The target is the catalytic subunit of molybdopterin synthase from Alphaproteobacteria.

Target sequence: MAVSVKVQTERFDAGALLDALTGRDSSCGAVASFTGQVRGGDDLVALELEHYPGVTEQALGRIADEAVRRWSLGEAVIIHRVGRMAVGEPIVFVGASAPHRRAALEATSFMIDILKTQAPFWKREHTSSGSHWVEPRPGDDEAASAWLAGEKESTA

Starting nanobody, numbered sequentially along the chain: EVQLQASGGGFVQPGGSLRLSCAASGSGSIPDFVGWFRQAPGKEREFVSAIFNLFGVFSYYADSVKGRFTISRDNSKNTVYLQMNSLRAEDTATYYCAPLGGYSNPRDEDYWGQGTQVTVSS

Folding the sequences together gives this model.
């Protein structure tokens, strides 16, 4: 299938996911990927995510479906973790195969920009001094809004 | 952060219908992702339905309400509706609507608001 979306607690192997996208479609000359991971700082110990089962996966699927449509992708992959993740652990893998490099890179950027603000997740940060719930950042909203409003358009 | 308020609850007989409304408090716009949840006394809050506008409008329903409940959105009125048909005693609960997009915090008591009571009884 052109779209593969999963929300899971298990760690994924980003290298293996990238390898699986590579060479699957001879009409695609480019593969791009992004891996988000838990960034240290501010005495952070771990990030914890929860999701709305069914709903979150549907939202991620819609994002990937739109990327396939806009850039004529061979495949689009989103694997997102939930649960508790220590600093340095991978959170999300986004990958795209496309005929040419610009489409692969733009589609990957599109998918991560949209999912950061639109996919329904609950985020909690655990620090050495306590835990708190995390609010969206204004810059993330602006990037997503540009794609949604059509201010950024695919060049494919 | 937009705070949402559910309204339109009431008493209804089994088999009856009721329409709930979800509106943003203050000057905020109703978000693109909105969910309905319900909580009966002594039970955990459970998911009922969601509507989201992400490259088109889509709706999702819990199995227990599929075919009986319809979620809809009216942007001109800045409101999300939950049409509940063929109501049963087990639908009795306090109903809440809440934003689903971004990193919402369902553990914050203000996230849920007051809710609206639906009571289905003969």
């Amino acid at each position: 299938m052109a779209v593969s979306v999963k929300v899971q607690t298990e760690r994924f192997d980003a290298g293996a996911l990238l390898d699986a996208l590579t060479g699957r479609d001879s009409s695609c000359g480019a593969v791009a990927s992004f891996t988000g991971q838990v960034r240290g700082g501010d005495d952070l110990v771990a990030l914890e995510l929860e999701h709305y089962p069914g709903v979150t996966e549907q939202a991620l699927g819609r994002i990937a479906d739109e990327a396939v449509r806009r850039w004529s992708l061979g495949e689009a992959v989103i694997i997102h973790r939930v649960g508790r993740m220590a600093v340095g652990e991978p959170i999300v893998f986004v990958g795209a195969s496309a005929p040419h490099r610009r489409a692969a890179l733009e589609a990957t950027s599109f998918m991560i920009d949209i999912l950061k603000t639109q996919a329904p997740f609950w985020k909690r940060e655990h620090t050495s001094s306590g835990s708190h719930w995390v609010e969206p950042r204004p810059g993330d909203d602006e990037a997503a809004s540009a794609w949604l409003a059509g201010e950024k358009e695919s060049t494919a | 952060e937009v705070q949402l308020q559910a309204s339109g609850g009431g008493f209804v007989q089994p088999g009856g219908s009721l329409r709930l409304s979800c509106a943003a408090s203050g000057s905020g716009s109703i978000p693109d992702f909105v969910g309905w949840f319900r909580q009966a006394p002594g039970k955990e809050r459970e998911f009922v339905s969601a509507i989201f506008n992400l490259f088109g409008v889509f709706s999702y329903y819990a199995d227990s309400v599929k075919g009986r409940f319809t979620i809809s959105r009216d942007n001109s009125k800045n409101t999300v509706y939950l049409q509940m048909n063929s109501l049963r005693a087990e639908d009795t609960a306090t109903y809440y609507c809440a934003p689903l997009g971004g990193y919402s915090n369902p553990r914050d008591e203000d996230y849920w608001g007051q809710g609206t009571q639906v009571t289905v009884s003969s």

Every structure and outcome described here is computed, and none rests on a binding measurement.

The first round swaps L to F at position 54 and G to E at position 56, both in CDR2, and P to K at position 106 in CDR3. Predicted affinity falls, and the starting design remains the parent sequence. The binder's L54 lies against target A59, R62, I63 and Q118, with its backbone hydrogen-bonded to R62. Phenylalanine reaches target I114 but gives up A59 and R62, and the neighbouring F55 also loses its bond to R62, suggesting that the ring displaces the loop. New salt bridges, from binder E56 to target R62 and binder K106 to target E50, evidently do not compensate.

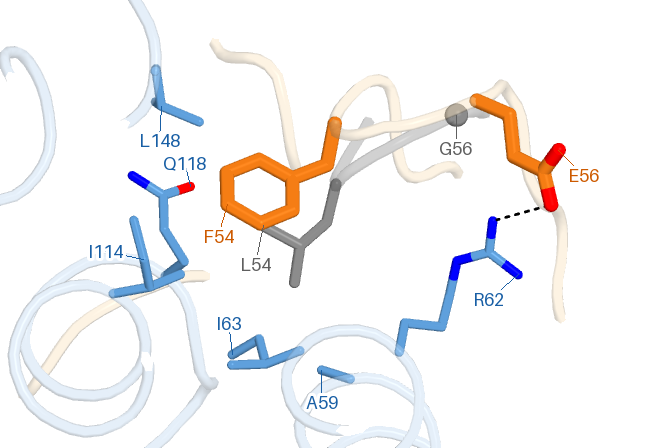
L to F at position 54 and G to E at position 56 near target R62, I63 and Q118, with old side chains gray, new ones orange and target residues blue. The close-ups each come from a single predicted structure, whose polar contacts are dashed; the description keeps to bonds found in a majority of the models.

The second round works within CDR3, swapping G to Y at position 101, S to N at position 104 and D to R at position 110. The modelled interface improves, and this design becomes the parent sequence. The new Y101 and N104 only graze the target, and R110 makes no lasting contact. However, the binder's unchanged Y103 gains hydrogen bonds to the backbone of target K116 and F121. The swaps may favor a better-seated loop, though none can be credited alone.

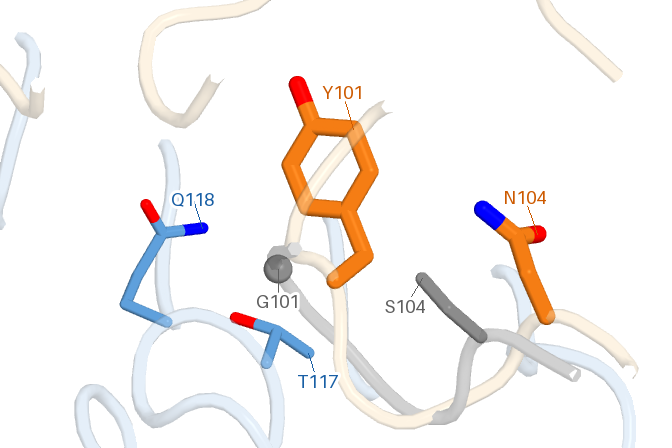
G to Y at position 101 and S to N at position 104, with target T117 and Q118.

The third round combines F to L at position 55, N to E at position 104 and N to S at position 105, and predicted affinity falls sharply. The binder's F55 rests among target I63, F110, I114, L148 and E66, a largely hydrophobic patch suited to a broad ring. Leucine keeps most of these neighbours but loses I114 and the backbone bond to target R62. In CDR3, S105 lacks the asparagine's hydrogen bond to target W133, and Y103 loses its recently gained bonds. Either loop could be responsible, and the parent sequence is kept.

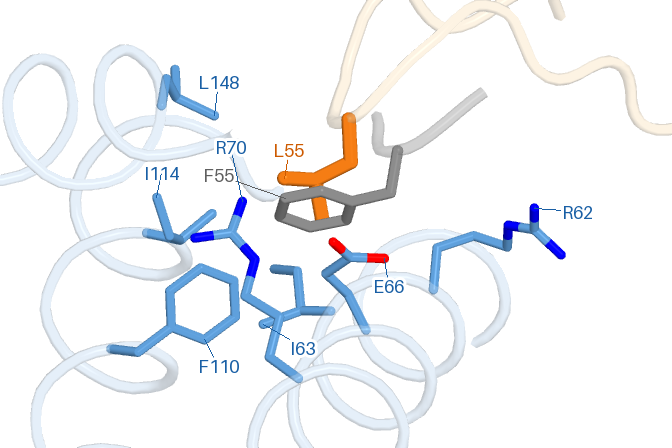
F to L at position 55 among target R62, I63, E66, F110, I114 and L148.

In the fourth round the swaps are F to N at position 33 in CDR1, F to R at position 58 in CDR2 and N to S at position 105. Predicted affinity holds steady, so none is retained. The nanobody shifts on the target, and its N33 replaces packing on target A59, Q118 and P120 with a hydrogen bond to Q118. Binder S105 moves from target W133 to bond with the backbone of F121, while binder R58 brings a positive charge close to target R62. Gains and losses may cancel.

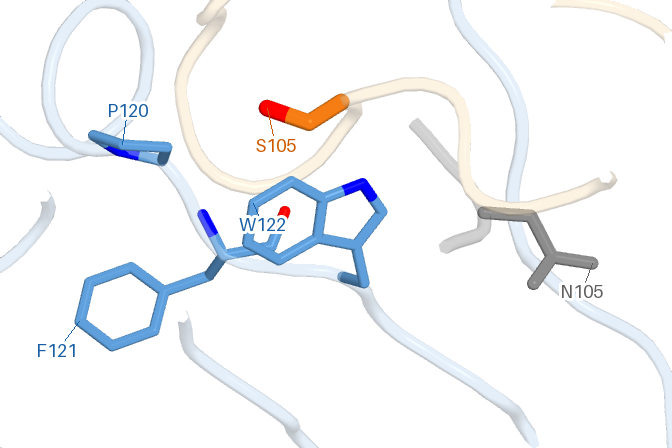
N to S at position 105 beside target P120, F121 and W122, with the old binder laid onto the new pose.

A single swap, E to Y at position 109 in CDR3, makes up the fifth round. The modelled interface is about as good as before, and the parent sequence stands. Neither side chain is in steady contact with the target. Nearby, binder N105 gains packing on target W122, while binder Y103 loses its backbone bond to F121 and its contact with K123.

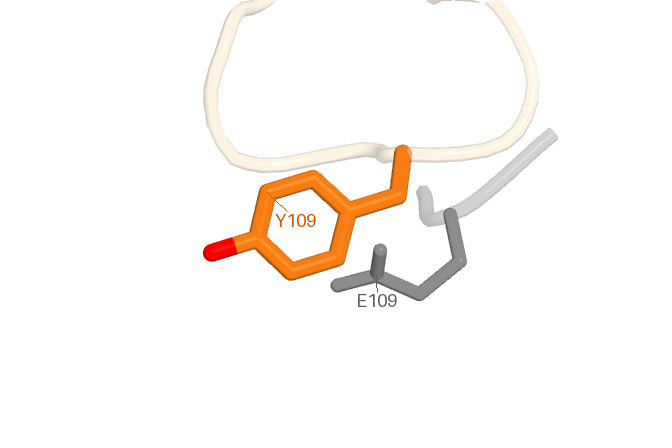
E to Y at position 109, with no target residue close enough to be drawn.

The sixth round tries L to F at position 54, L to I at position 100 and Y to Q at position 103. The modelled interface deteriorates, and the swaps are dropped. Again F54 loses the bond to target R62, and binder F55 slips off target I63 and I114, reinforcing the inference that a ring at 54 crowds its neighbour. Binder I100 loses the leucine's packing on target Y52. Binder Q103 retains only target P136 from the tyrosine's broad contact surface, and no longer bonds to K116 or F121.

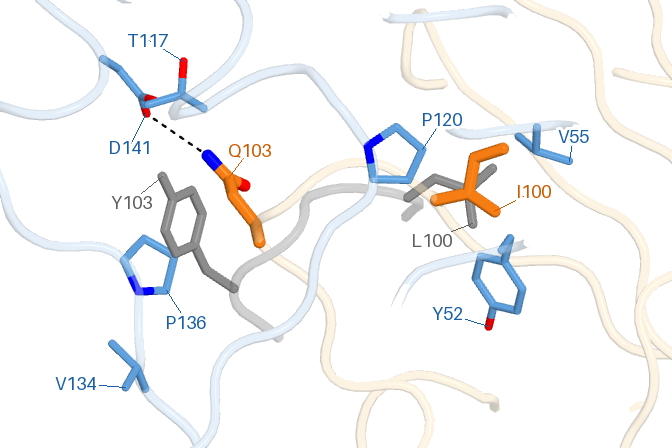
L to I at position 100 and Y to Q at position 103, with target Y52, P120, V134 and P136.

Round seven swaps V to E at position 57, G to L at position 102 and Y to L at position 103, leaving predicted affinity essentially unchanged and the parent sequence in place. Position 57, in CDR2, stays clear of the target. Binder L102 loses the glycine's backbone bond to target W122, and L103 merely brushes target Y52 and W122. The contacts do not explain why such losses cost so little, but the result shows that tyrosine at 103 is not always indispensable.

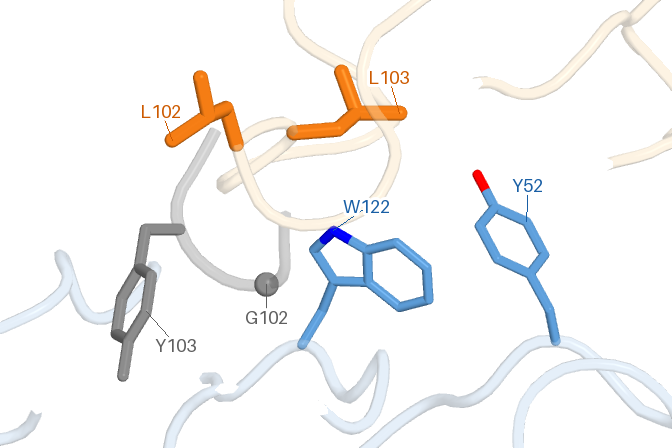
G to L at position 102 and Y to L at position 103 near target Y52 and W122, with the old binder laid onto the new pose.

With F to N at position 55, Y to M at position 103 and Y to M at position 111, the eighth round sees the modelled interface deteriorate severely. Binder N55 hydrogen-bonds to target E66 but abandons the hydrophobic residues around it, and a small polar group is probably a poor substitute for the ring there. The pose shifts, binder L54 leaves target A59 and Q118, and M103 trades the tyrosine's contacts for target W122. Position 111 makes no steady contact in either form. Nothing is carried forward.

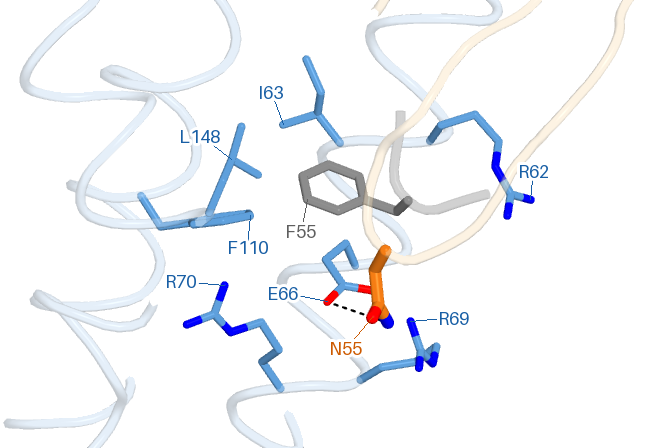
F to N at position 55, with target R62, I63, E66, F110 and L148.

The ninth round swaps F to N at position 33, N to E at position 53 and R to G at position 107. Predicted affinity rises, giving a new parent sequence. Binder N33 again hydrogen-bonds to target Q118, a natural pairing of amides, while E53 in CDR2 stays off the target. Glycine at 107 gives up a salt bridge to target E50 and most contact with W133. CDR3 rearranges, so that N104 takes over from Y103 in bonding to the backbone of target F121 and also packs on W122. Added flexibility may permit this, but the three swaps cannot be separated.

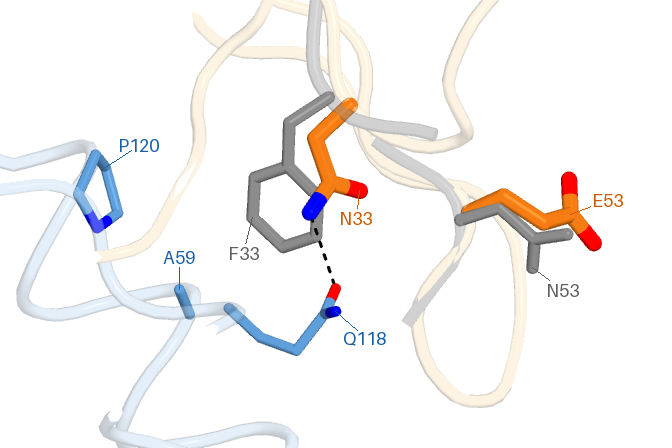
F to N at position 33 and N to E at position 53, with target A59, Q118 and P120.

Round ten brings G to E at position 56, Y to S at position 101 and N to G at position 105. Predicted affinity falls, and the parent sequence is unchanged. As in the first round, binder E56 forms a salt bridge with target R62 while F55 loses its backbone bond to that arginine, so the charge pair may come at the expense of the loop's fit. Binder G105 bonds to the backbone of target F121 but forfeits W133 and E135. Serine at 101 touches the target as lightly as tyrosine does.

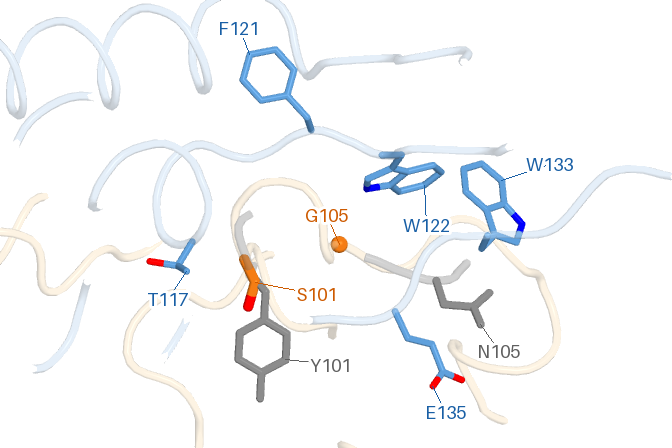
Y to S at position 101 and N to G at position 105, with target T117, F121, W133 and E135.

The eleventh round swaps F to R at position 55, L to H at position 100 and G to L at position 102. Predicted affinity falls steeply, and the design is set aside. The nanobody can no longer be placed on the target with confidence, so its new contacts cannot be read. Arginine would plausibly be unwelcome in the hydrophobic patch beside target R62, and leucine could disturb the glycine's backbone bonds to target T117 and F121.

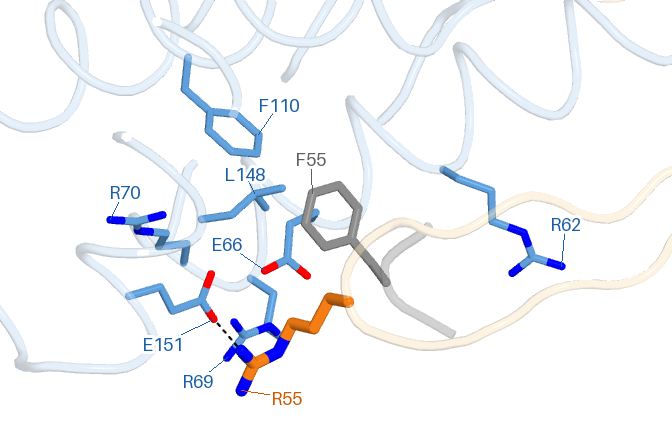
F to R at position 55, with target R62, E66, R69, R70 and F110.

In round twelve, F to N at position 58 accompanies Y to V at position 101 and G to L at position 102. The modelled interface deteriorates greatly, and the parent sequence stays. Binder N58 hydrogen-bonds to target R62 but loses the ring's packing on Q58 and A59, while V101 hardly meets the target. Binder L102 packs on target K116, T117 and F121 in place of the glycine's backbone bonds, and N104 loses its bonds to F121 too. Glycine may allow close backbone pairing in this loop arrangement, although leucine is tolerated with different partners in round seven.

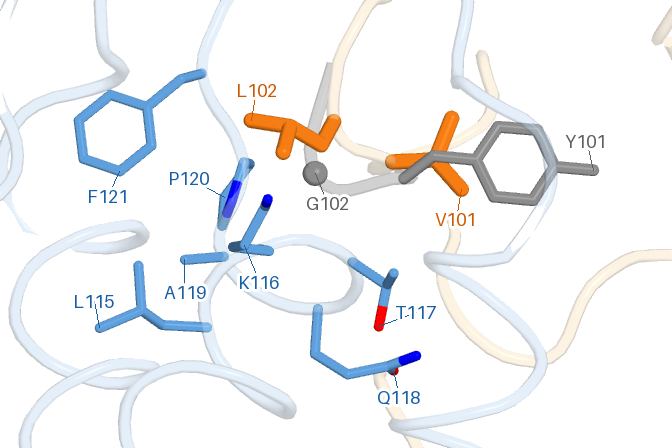
Y to V at position 101 and G to L at position 102 beside target K116, T117 and F121.

The thirteenth round swaps F to L at position 52, F to R at position 58 and Y to G at position 101. Predicted affinity falls, and none is kept. Binder F52, in CDR2, packs on target V55 and P120, whereas leucine only skims the surface. Binder R58 loses target Q58 and A59 and again sits near the like-charged R62, although the neutral fourth round cautions against blaming it alone. Every design that replaces Y101 fares worse, hinting at a role in loop shape that its faint contacts do not reveal.

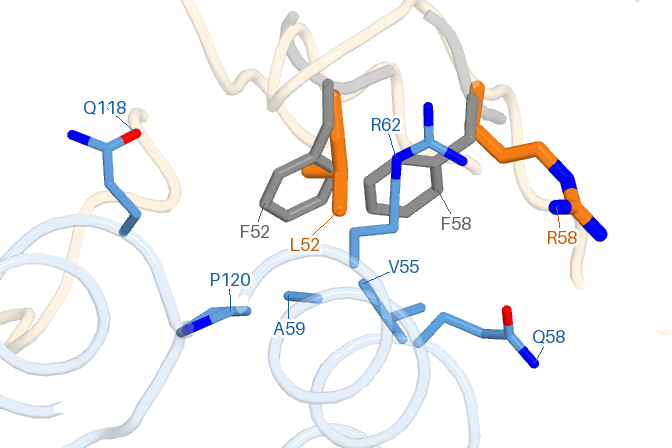
F to L at position 52 and F to R at position 58, with target V55, Q58, A59, R62 and P120.

Round fourteen returns to E to Y at position 109, alone, and the modelled interface improves. The swap joins the parent sequence. The tyrosine still makes no steady target contact, so its effect appears indirect. The binder's framework R45 gains a hydrogen bond to target Y52, its G56 backbone bonds to R62, and its L100 packs on W122, although N104 loses backbone pairing with F121. Since the same swap is neutral in round five, its value seems to depend on the swaps adopted in round nine.

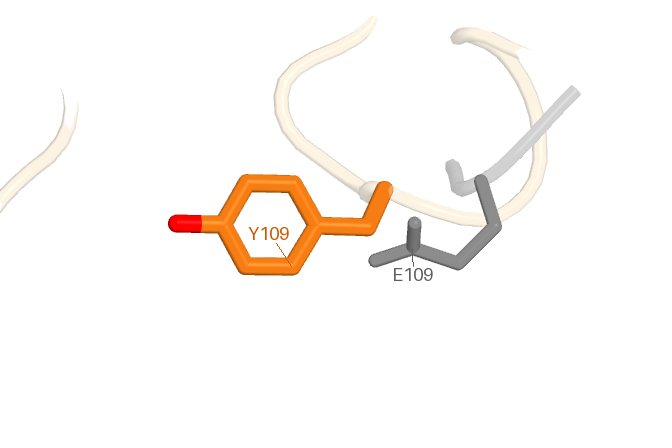
E to Y at position 109, with the old binder laid onto the new pose and no target residue close enough to be drawn.

The fifteenth round swaps only N to V at position 105. Predicted affinity falls, so asparagine stays. In the parent sequence, N105 hydrogen-bonds to the backbone of target F121 and packs on W122. Valine packs on target P120, F121 and W122 but has no polar group to make that bond, and binder G56 also loses its bond to target R62. At this stage, hydrogen bonding at 105 seems worth more than added hydrophobic contact.

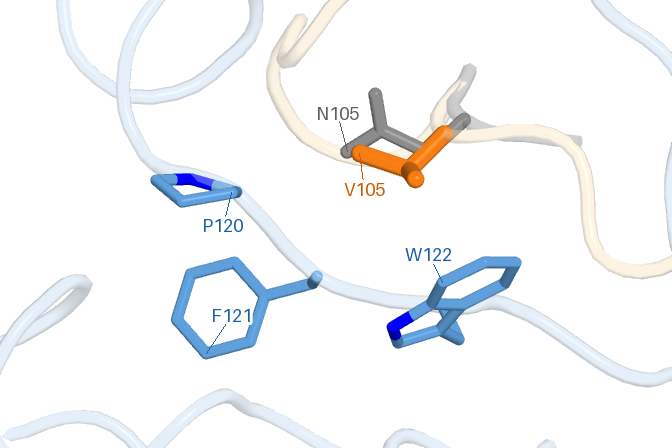
N to V at position 105 against target P120, F121 and W122.

Round sixteen combines G to Y at position 56, Y to A at position 103 and N to D at position 104. The modelled interface deteriorates badly, and the swaps are discarded. Binder Y103 now hydrogen-bonds to target H80 and packs on H80, L115, K116 and F121. Alanine keeps only the contact with F121 and the backbone bond to K116. Binder D104 gains salt bridges to target K116 and K123 but also approaches the like-charged D140. Binder Y56 still bonds to target R62, yet the framework residues F37 and R45 lose their respective holds on target W122 and Y52. The damage may therefore be spread across the interface.

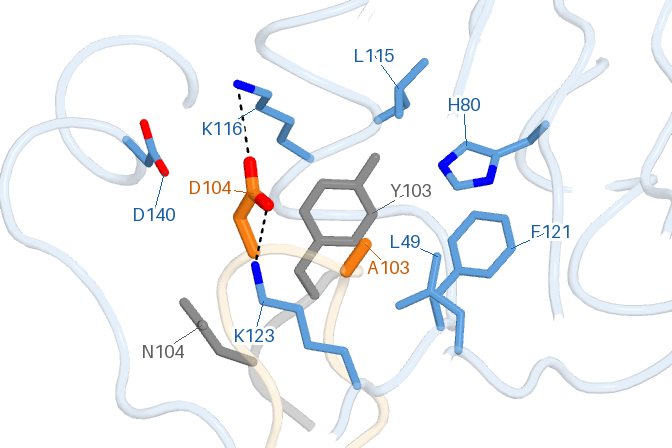
Y to A at position 103 and N to D at position 104, with target H80, L115, K116, F121, K123 and D140.

The best design is the parent sequence from round fourteen, with a confidently modelled interface and a predicted affinity far above that of the start. It carries N33, E53, Y101, N104, G107, Y109 and R110.

Its sequence is: EVQLQASGGGFVQPGGSLRLSCAASGSGSIPDNVGWFRQAPGKEREFVSAIFELFGVFSYYADSVKGRFTISRDNSKNTVYLQMNSLRAEDTATYYCAPLYGYNNPGDYRYWGQGTQVTVSS

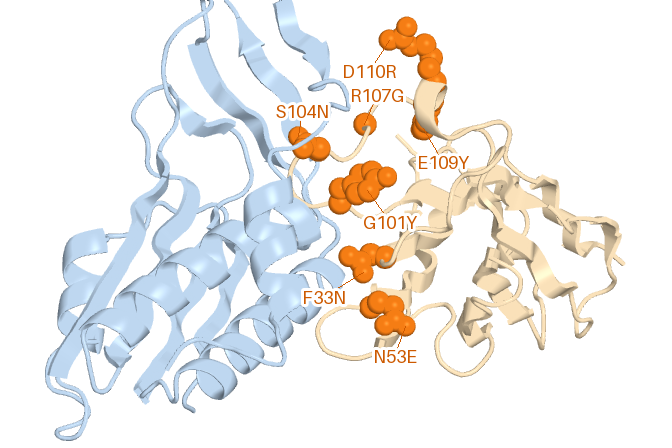
The whole final complex, with the target pale blue, the binder pale orange and side chains that differ from the start as orange spheres.

Against this target, the predictions favor a hydrophobic CDR2 laid on the helical surface. Phenylalanine at binder position 55 covers target I63, F110, I114 and L148, and every design replacing it fares far worse, though always with other swaps present. Leucine at 54, glycine at 56 and phenylalanines at 52 and 58 complete this surface, with the loop's backbone bonded to target R62. Asparagine at 33 suits target Q118, while the binder's framework F37, R45, F47 and Y60 hold the region around target Y52 and V55.

In CDR3, the predictions favor leucine at 100 against target P120 and W122, glycine at 102 for backbone pairing with T117 and F121, tyrosine at 103 reaching H80, and asparagine at 105 bonding to F121. Tyrosines at 101 and 109 appear to help with little direct contact. They argue against a ring at 54, smaller or charged residues at 55, side chains at 56 and valine at 105, and against salt bridges gained at the cost of packing and backbone hydrogen bonds.